# Mutating a minibinder against a dioxygenase LigB subunit

The target is the catalytic LigB subunit of an aromatic ring-opening dioxygenase from Microlunatus.

Target sequence: MRLLNLPGAPILLPRVGGRTDPAAALRAVCLRAVDEVLDDSIRRVIVLAAGDETADWSSDLPDPIGRLTGAAGSEPSLPLPLAVGRRLVGHRSEPQAAPELILRTVAGSDRADDDADLIIGIADGSALAHPGGPAAVHPRADDFDRQLVRAWRSGDPATLAALDRQLATEVMATGGPVWQQLARSAGGSDYQTKINFADAPFGVFYLVANWT

Starting binder: MKKILDELLEKFDFDDIDEDEFIKIINFLFKLSDYSPIFKKELYNILIEIAKESGDEEDIKKISKIIKKLIEKIIK

The predicted pose of the binder on its target:
């Protein structure tokens, strides 16, 4: 089983990043990271994001950008982080060669893990670590982001599972339930870690990391 | 929430924000929206407007004014 952490930033979707597309470099890193873990041996992919409920979502649901203005709330759309994940996974594959794709939100429930070859967590670090960001700096946010990177570097699922969920919430790191689910799915295996990106170019800490 | 949004209005001049500031604000507001379903719904409408625009300076100014009005509505 392979595991990948990707950012859930809305600026990764086309046309959200403005005319200069300041997310282009981050998007390229994300796409490359998907290509590094998504080869012909991968038949079943789960994309995980935090949500209000633990649920599976149809891969045919429109993303929030696909809705036209004026049609208020009449049709469900994907939760935004699942829309981001679906797009990043889908850029690579021919339709007939595409793996089975499961889009899932988790709310900290004990959902049993399906057999999957690759699980992709859509999860960000803190939003409160950077003085140049929109909000006041939380004194523990930078330390949380360092703990997150160290947990991924360890290759140890138990270390990832031990991340402080209360602190994650306090620093607006939306990945808490995702990282716990990834750790549960990884089990007792030791992993080799690759970190493709770990920074906060826009005030939110983004992590692109895989376990193989 | 209201304190965080009030601080945001104080930190940035929404009538004259540049693209870098705009991107930081949008990313932050989407994280903050996980704490309010009503705010999230309004931000999804703003995301649709962003996707329709070319992202030039006039479009950023237009959308920034909409965001400012939404924040002011929530603070009150």
């Amino acid at each position: 089983m392979r595991l990948l952490n990707l950012p859930g930033a809305p600026i990764l979707l086309p046309r959200v990043g403005g005319r200069t597309d300041p997310a282009a470099a981050l998007r390229a890193v994300c796409l490359r990271a998907v290509d590094e873990v998504l080869d012909d041996s991968i038949r079943r992919v789960i994309v995980l994001a935090a949500g209000d409920e633990t649920a599976d979502w149809s891969s045919d649901l429109p993303d929030p950008i696909g809705r036209l203005t004026g049609a208020a709330g009449s049709e469900p759309s994907l939760p935004l982080p699942l829309a981001v994940g679906r797009r990043l996974v889908g850029h690579r594959s021919e339709p007939q060669a595409a793996p089975e794709l499961i889009l899932r939100t988790v709310a900290g429930s004990d959902r049993a893990d399906d057999d999957a070859d690759l699980i992709i967590g859509i999860a960000d670090g803190s939003a409160l670590a950077h003085p140049g960001g929109p909000a006041a700096v939380h004194p523990r946010a930078d330390d949380f982001d360092r703990q997150l990177v160290r947990a991924w570097r360890s290759g140890d699922p138990a270390t990832l599972a031990a991340l402080d969920r209360q602190l994650a919430t306090e620093v607006m790191a939306t990945g808490g339930p995702v990282w716990q689910q990834l750790a549960r799915s990884a089990g007792g295996s030791d992993y080799q870690t690759k970190i493709n990106f770990a920074d906060a170019p826009f005030g939110v800490f983004y992590l692109v990391a895989n376990w193989t | 929430m209201k304190k965080i949004l009030d601080e945001l209005l104080e930190k940035f001049d929404f009538d004259d924000i540049d693209e870098d500031e705009f991107i930081k604000i949008i990313n932050f507001l989407f994280k903050l929206s996980d704490y309010s379903p009503i705010f999230k719904k309004e931000l999804y409408n703003i995301l649709i407007e962003i996707a329709k625009e070319s992202g030039d300076e006039e479009d950023i100014k237009k959308i920034s004014k909409i965001i400012k009005k939404l924040i002011e509505k929530i603070i009150k």

All structures and outcomes here are computed predictions, and no affinity has been measured.

## Mutant 1

Q: What does K31E, in the binder's second helix, do to the starting design?

A: Predicted binding is weaker. K31 forms a salt bridge with target D124, hydrogen-bonds to T174 and lies against A127 and V204. With glutamate, the model cannot place the binder reliably, perhaps because two negative charges would face each other. The starting design remains the running best.

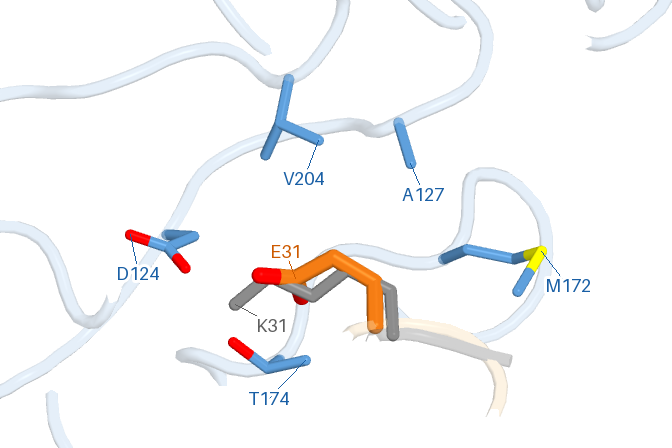
K31E near target D124, T174 and V204, with the old side chain gray, the new one orange and target residues blue. Each close-up shows one of several predicted models, with close polar atoms joined by dashes; the text goes by what most predictions agree on, which may be fewer bonds.

## Mutant 2

Q: How does F12Y, in the loop after the binder's first helix, fare?

A: It is predicted to boost binding. Both rings rest on target P134, a typical aromatic–proline pairing. The added hydroxyl finds no hydrogen-bond partner on the target, and binder L47 loses touch with target V16, so the contacts leave the gain unexplained. F12Y joins the running best.

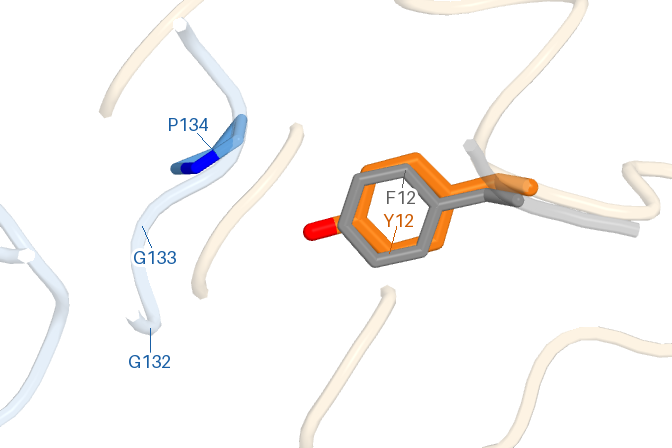
F12Y beside target G132, G133 and P134.

## Mutant 3

Q: What follows from L8R in the binder's first helix?

A: This mutant is far less likely to bind, by the model. L8 also leans on target P134, and with arginine no dependable binding arrangement emerges. A long, charged side chain probably suits this nonpolar contact poorly. L8 stays.

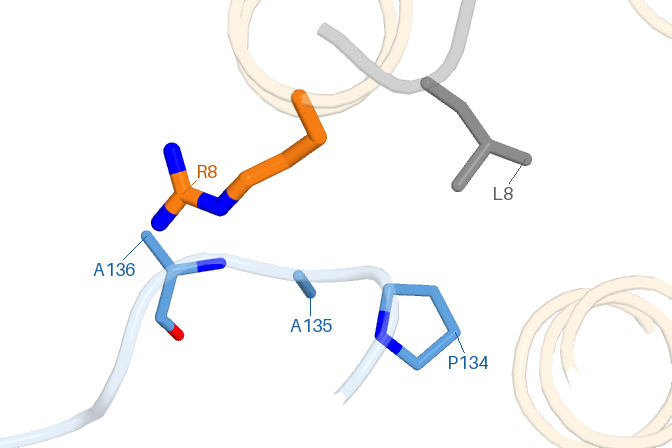
L8R near target P134, A135 and A136, with the mutant overlaid on the earlier design's pose.

## Mutant 4

Q: What is the effect of K11S, later in that helix?

A: The mutation is computed to be unfavorable. K11 hydrogen-bonds to the backbone of target G133, whereas serine, likely too short to reach, holds no lasting contact. A new contact between binder K52 and target L68 does not make up the difference, and K11 is retained.

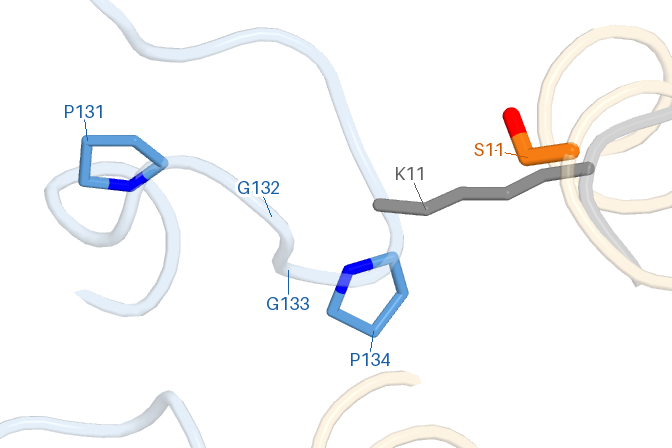
K11S beside the target loop from P131 to P134.

## Mutant 5

Q: How does E19K, early in the binder's second helix, compare with the running best?

A: It is predicted to diminish binding. E19 touches target G18 and T20, hydrogen-bonding to the backbone of R19 and T20 and to the T20 side chain. Lysine cannot accept hydrogen bonds through its amino group and keeps none of these contacts. The binder shifts, and its N27, F28 and Y35 each lose a contact, suggesting that E19 anchors the helix. E19 stays.

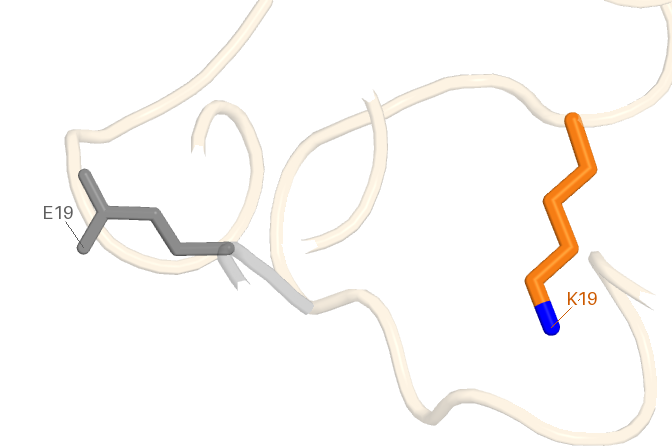
E19K, with the old binder overlaid on the new pose and no target residue near enough to draw.

## Mutant 6

Q: What happens with G55P, in the loop after the binder's third helix?

A: Binding is predicted to be weaker. Glycine only grazes target G18 and R19. Proline settles against G18, but binder Y35 loses its packing and backbone hydrogen bond with target T169. Proline's rigidity may alter how the binder sits. G55 is kept.

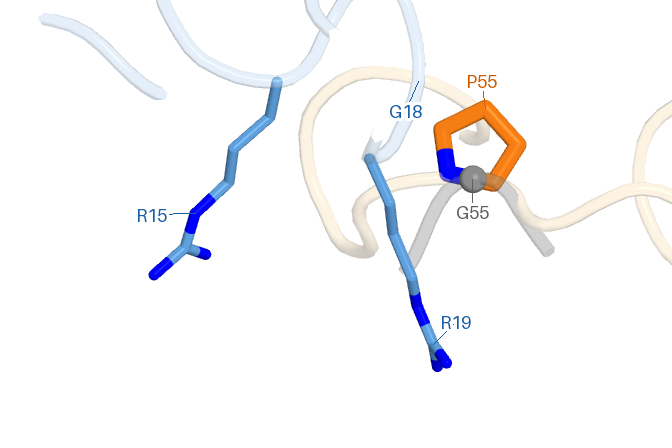
G55P near target R15, G18 and R19.

## Mutant 7

Q: What comes of pairing Y12E in the binder's first loop with I48V in its third helix?

A: Predicted binding is much weaker. Y12 rests on target P134 and I48 on P64 and I65, but the mutant's placement is too uncertain to assign contacts. Trading a ring for a charge and trimming a hydrophobic side chain could each contribute. Neither mutation is kept.

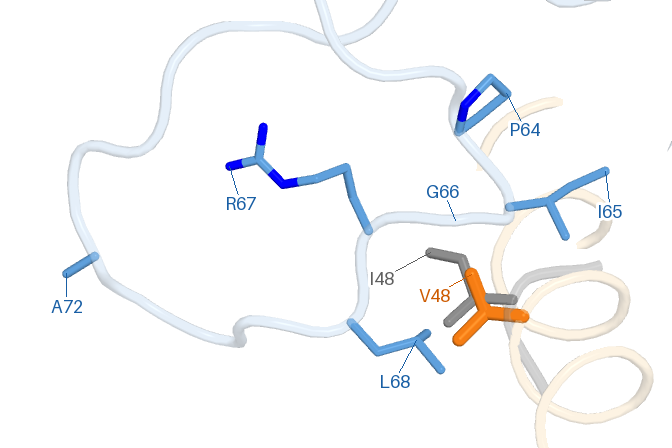
I48V near target P64, I65 and L68.

## Mutant 8

Q: How does the model respond to D34F in the binder's second helix?

A: The mutant is more likely to bind, by the model. Aspartate touches target T174, while phenylalanine also reaches A50, plausibly covering more nonpolar surface. Binder K40 gains a salt bridge with target D52, and binder F30 and K31 pick up target P81 and A127, respectively. Although binder Y35 lets go of target T169, D34F enters the running best.

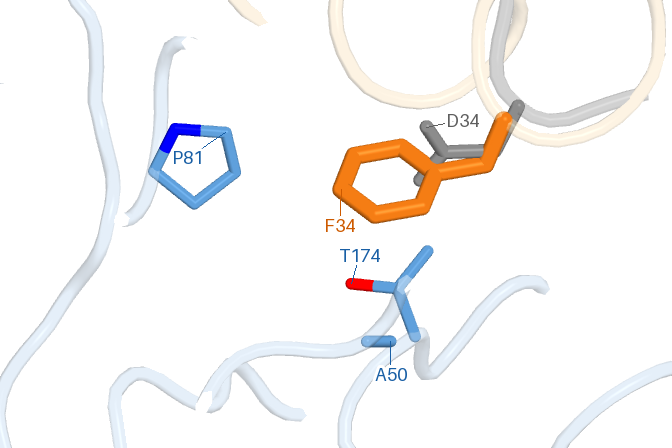
D34F among target A50, P81 and T174.

## Mutant 9

Q: What does K65R do in the binder's fourth helix?

A: Predicted binding is essentially unchanged. Neither side chain keeps up a contact with the target, and both are positive, so the interface probably notices little. The running best keeps K65.

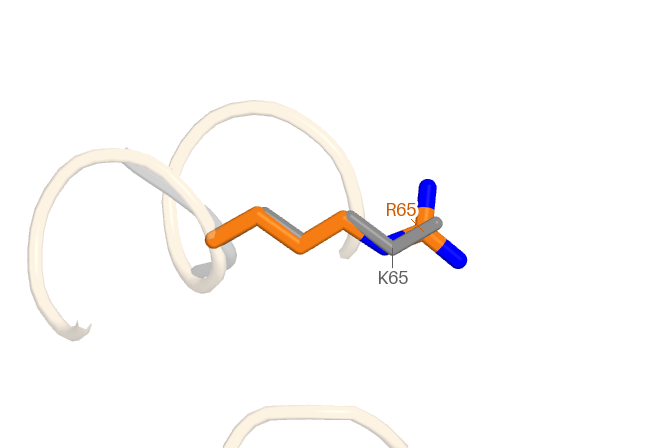
K65R, with no target residue within drawing range.

## Mutant 10

Q: How do Y35H and Y44F, in the binder's second and third helices, fare together?

A: They are computed to be strongly unfavorable. Y35 lies against target M172, a contact histidine does not sustain. Y44 touches target P64 and L80 and hydrogen-bonds to the L80 backbone; phenylalanine, lacking the hydroxyl, keeps only P64. Binder E19 also loses its backbone bonds to target R19 and T20. Either mutation could be responsible, and both tyrosines stay.

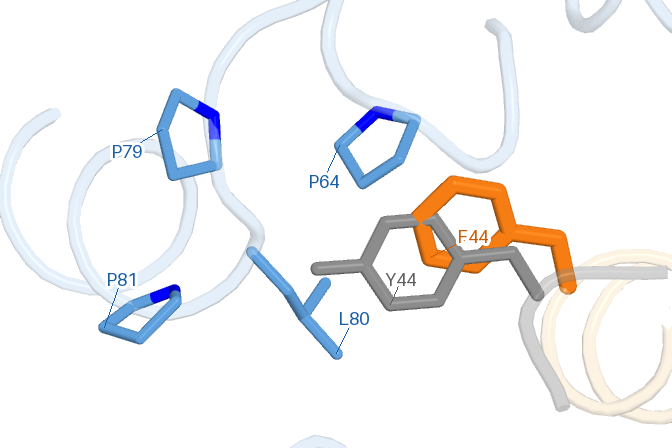
Y44F near target P64, L80 and P81.

## Mutant 11

Q: What results from I23Q in the binder's second helix plus I48W in its third?

A: The pair is predicted to diminish binding sharply. I23 nestles against target I11, G17 and F202; glutamine keeps I11 and touches P22 but gives up the others. Tryptophan extends position 48 from target I65 to L68 and T69, with a hydrogen bond to the L68 backbone. Yet binder E19 again loses its bonds to the target backbone. A polar group in a hydrophobic patch, the added bulk, or both may be the cause. Neither is carried forward.

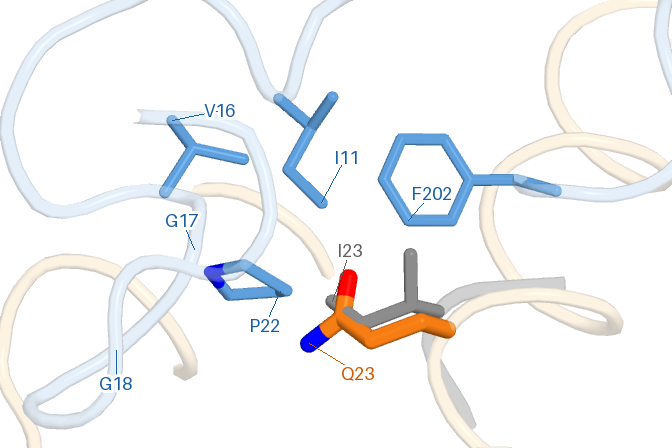
I23Q among target I11, G17, P22 and F202.

## Mutant 12

Q: What is the outcome of N27A with F30Y, both in the binder's second helix?

A: Predicted binding is stronger. N27 touches target I11 and hydrogen-bonds to Y206, while alanine merely brushes F202, V204 and Y206. Tyrosine at 30 keeps target P10 and L80, trades P81 for G8 and A9, and hydrogen-bonds to the G8 backbone. Binder I26 now meets target I11.

Binder K31 exchanges its salt bridge with target D124 for bonds to the G125 and M172 backbones, so that bridge appears dispensable. The new tyrosine bond may help, but the two mutations cannot be credited separately. Both join the running best.

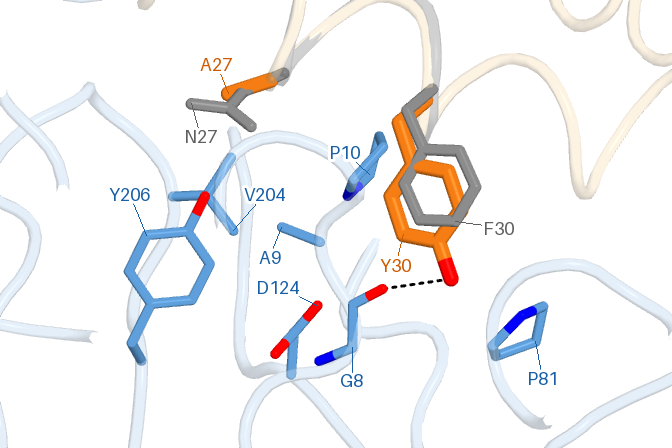
F30Y and N27A near target G8, A9, P10, V204 and Y206.

## Mutant 13

Q: How does K40M, in the binder's third helix, turn out?

A: By the model, it is much less likely to bind. K40 forms a salt bridge with target D52. Methionine is similarly long but uncharged, and the model no longer docks the binder with confidence, which suggests that the charge matters. K40 remains.

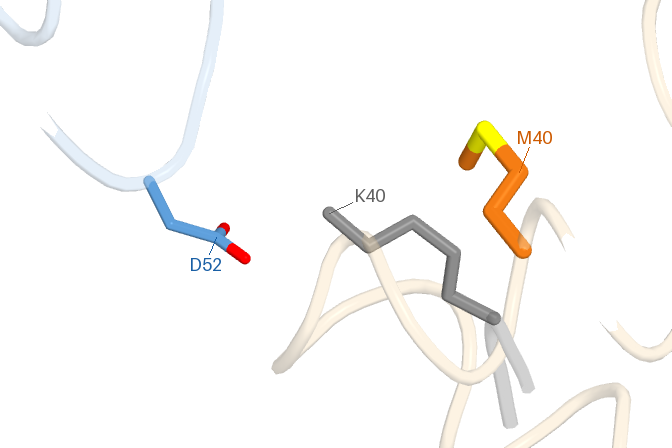
K40M near target D52, with the mutant overlaid on the earlier design's pose.

## Mutant 14

Q: What does K24L do in the binder's second helix?

A: It is computed to be about neutral. Both residues lie against target P134 and F202, so lysine's hydrocarbon stem may be what serves here. Binder I26 loses its contact with target I11, and the running best keeps K24.

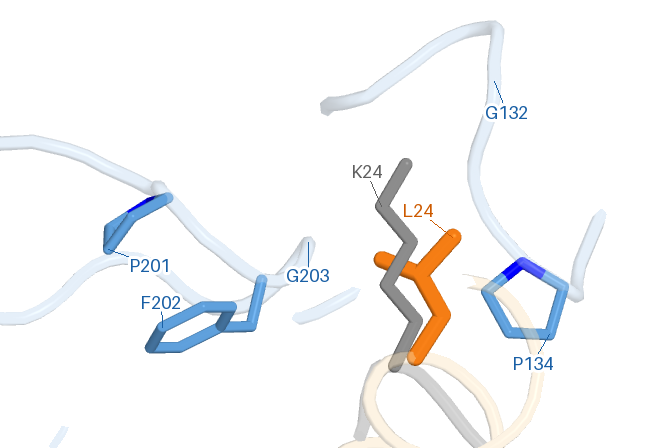
K24L near target P134, P201 and F202.

## Mutant 15

Q: What about D18T, just before the binder's second helix, combined with I48T in its third?

A: Predicted binding barely moves. Position 18 has no persistent target contact either way. I48 rests on target I65, while threonine only skims P64, I65 and G66; binder F28 gains target L128. Position 48 seems to tolerate lighter contact, at least in this pairing. Neither mutation is adopted.

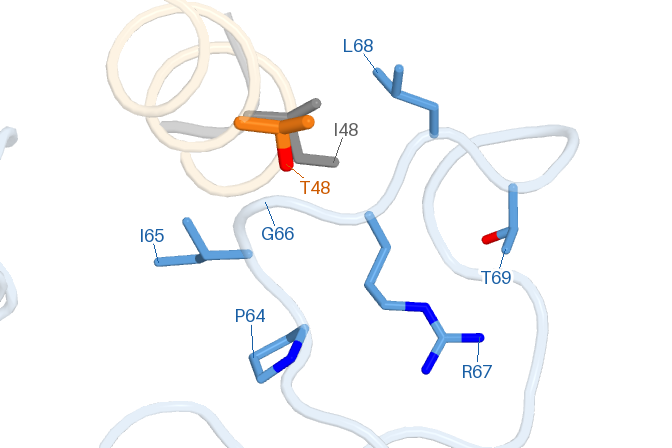
I48T beside the target stretch from P64 to T69.

## The resulting design

Mutant 12 is the overall best, carrying F12Y, N27A, F30Y and D34F. Its predicted binding is far stronger than the starting design's, and its interface is modelled with confidence.

Final binder: MKKILDELLEKYDFDDIDEDEFIKIIAFLYKLSFYSPIFKKELYNILIEIAKESGDEEDIKKISKIIKKLIEKIIK

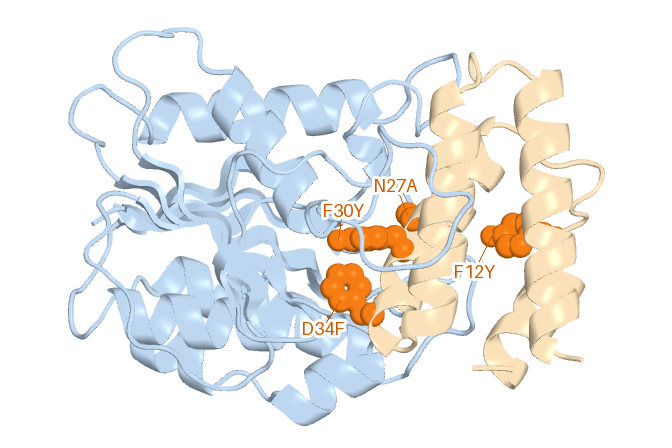
The whole final complex, with the target pale blue, the binder pale orange and side chains that differ from the start as orange spheres.

## What this target asks of a binder

The predictions favor hydrophobic and aromatic cover: binder L8, Y12 and F28 on target P134, binder I23 against target I11 and F202, and binder F34 on target T174. Tyrosines at binder positions 30, 35 and 44 combine packing with hydrogen bonds to the target backbone at G8, T169 and L80, though each was tested only in a double mutant.

The model also favors charged anchors: binder E19 at the target's R19–T20 loop, binder K11 and K31 reaching backbone groups, and binder K40 opposite target D52. Binder positions 24 and 65 accept the replacements tried, as do 18 and 48 when both become threonine.

The predictions argue against reversing the charge at binder 19 or 31, removing it at 40, shortening K11 to serine, or placing arginine at 8 or proline at 55. They also disfavor the pairs Y12E with I48V, Y35H with Y44F, and I23Q with I48W.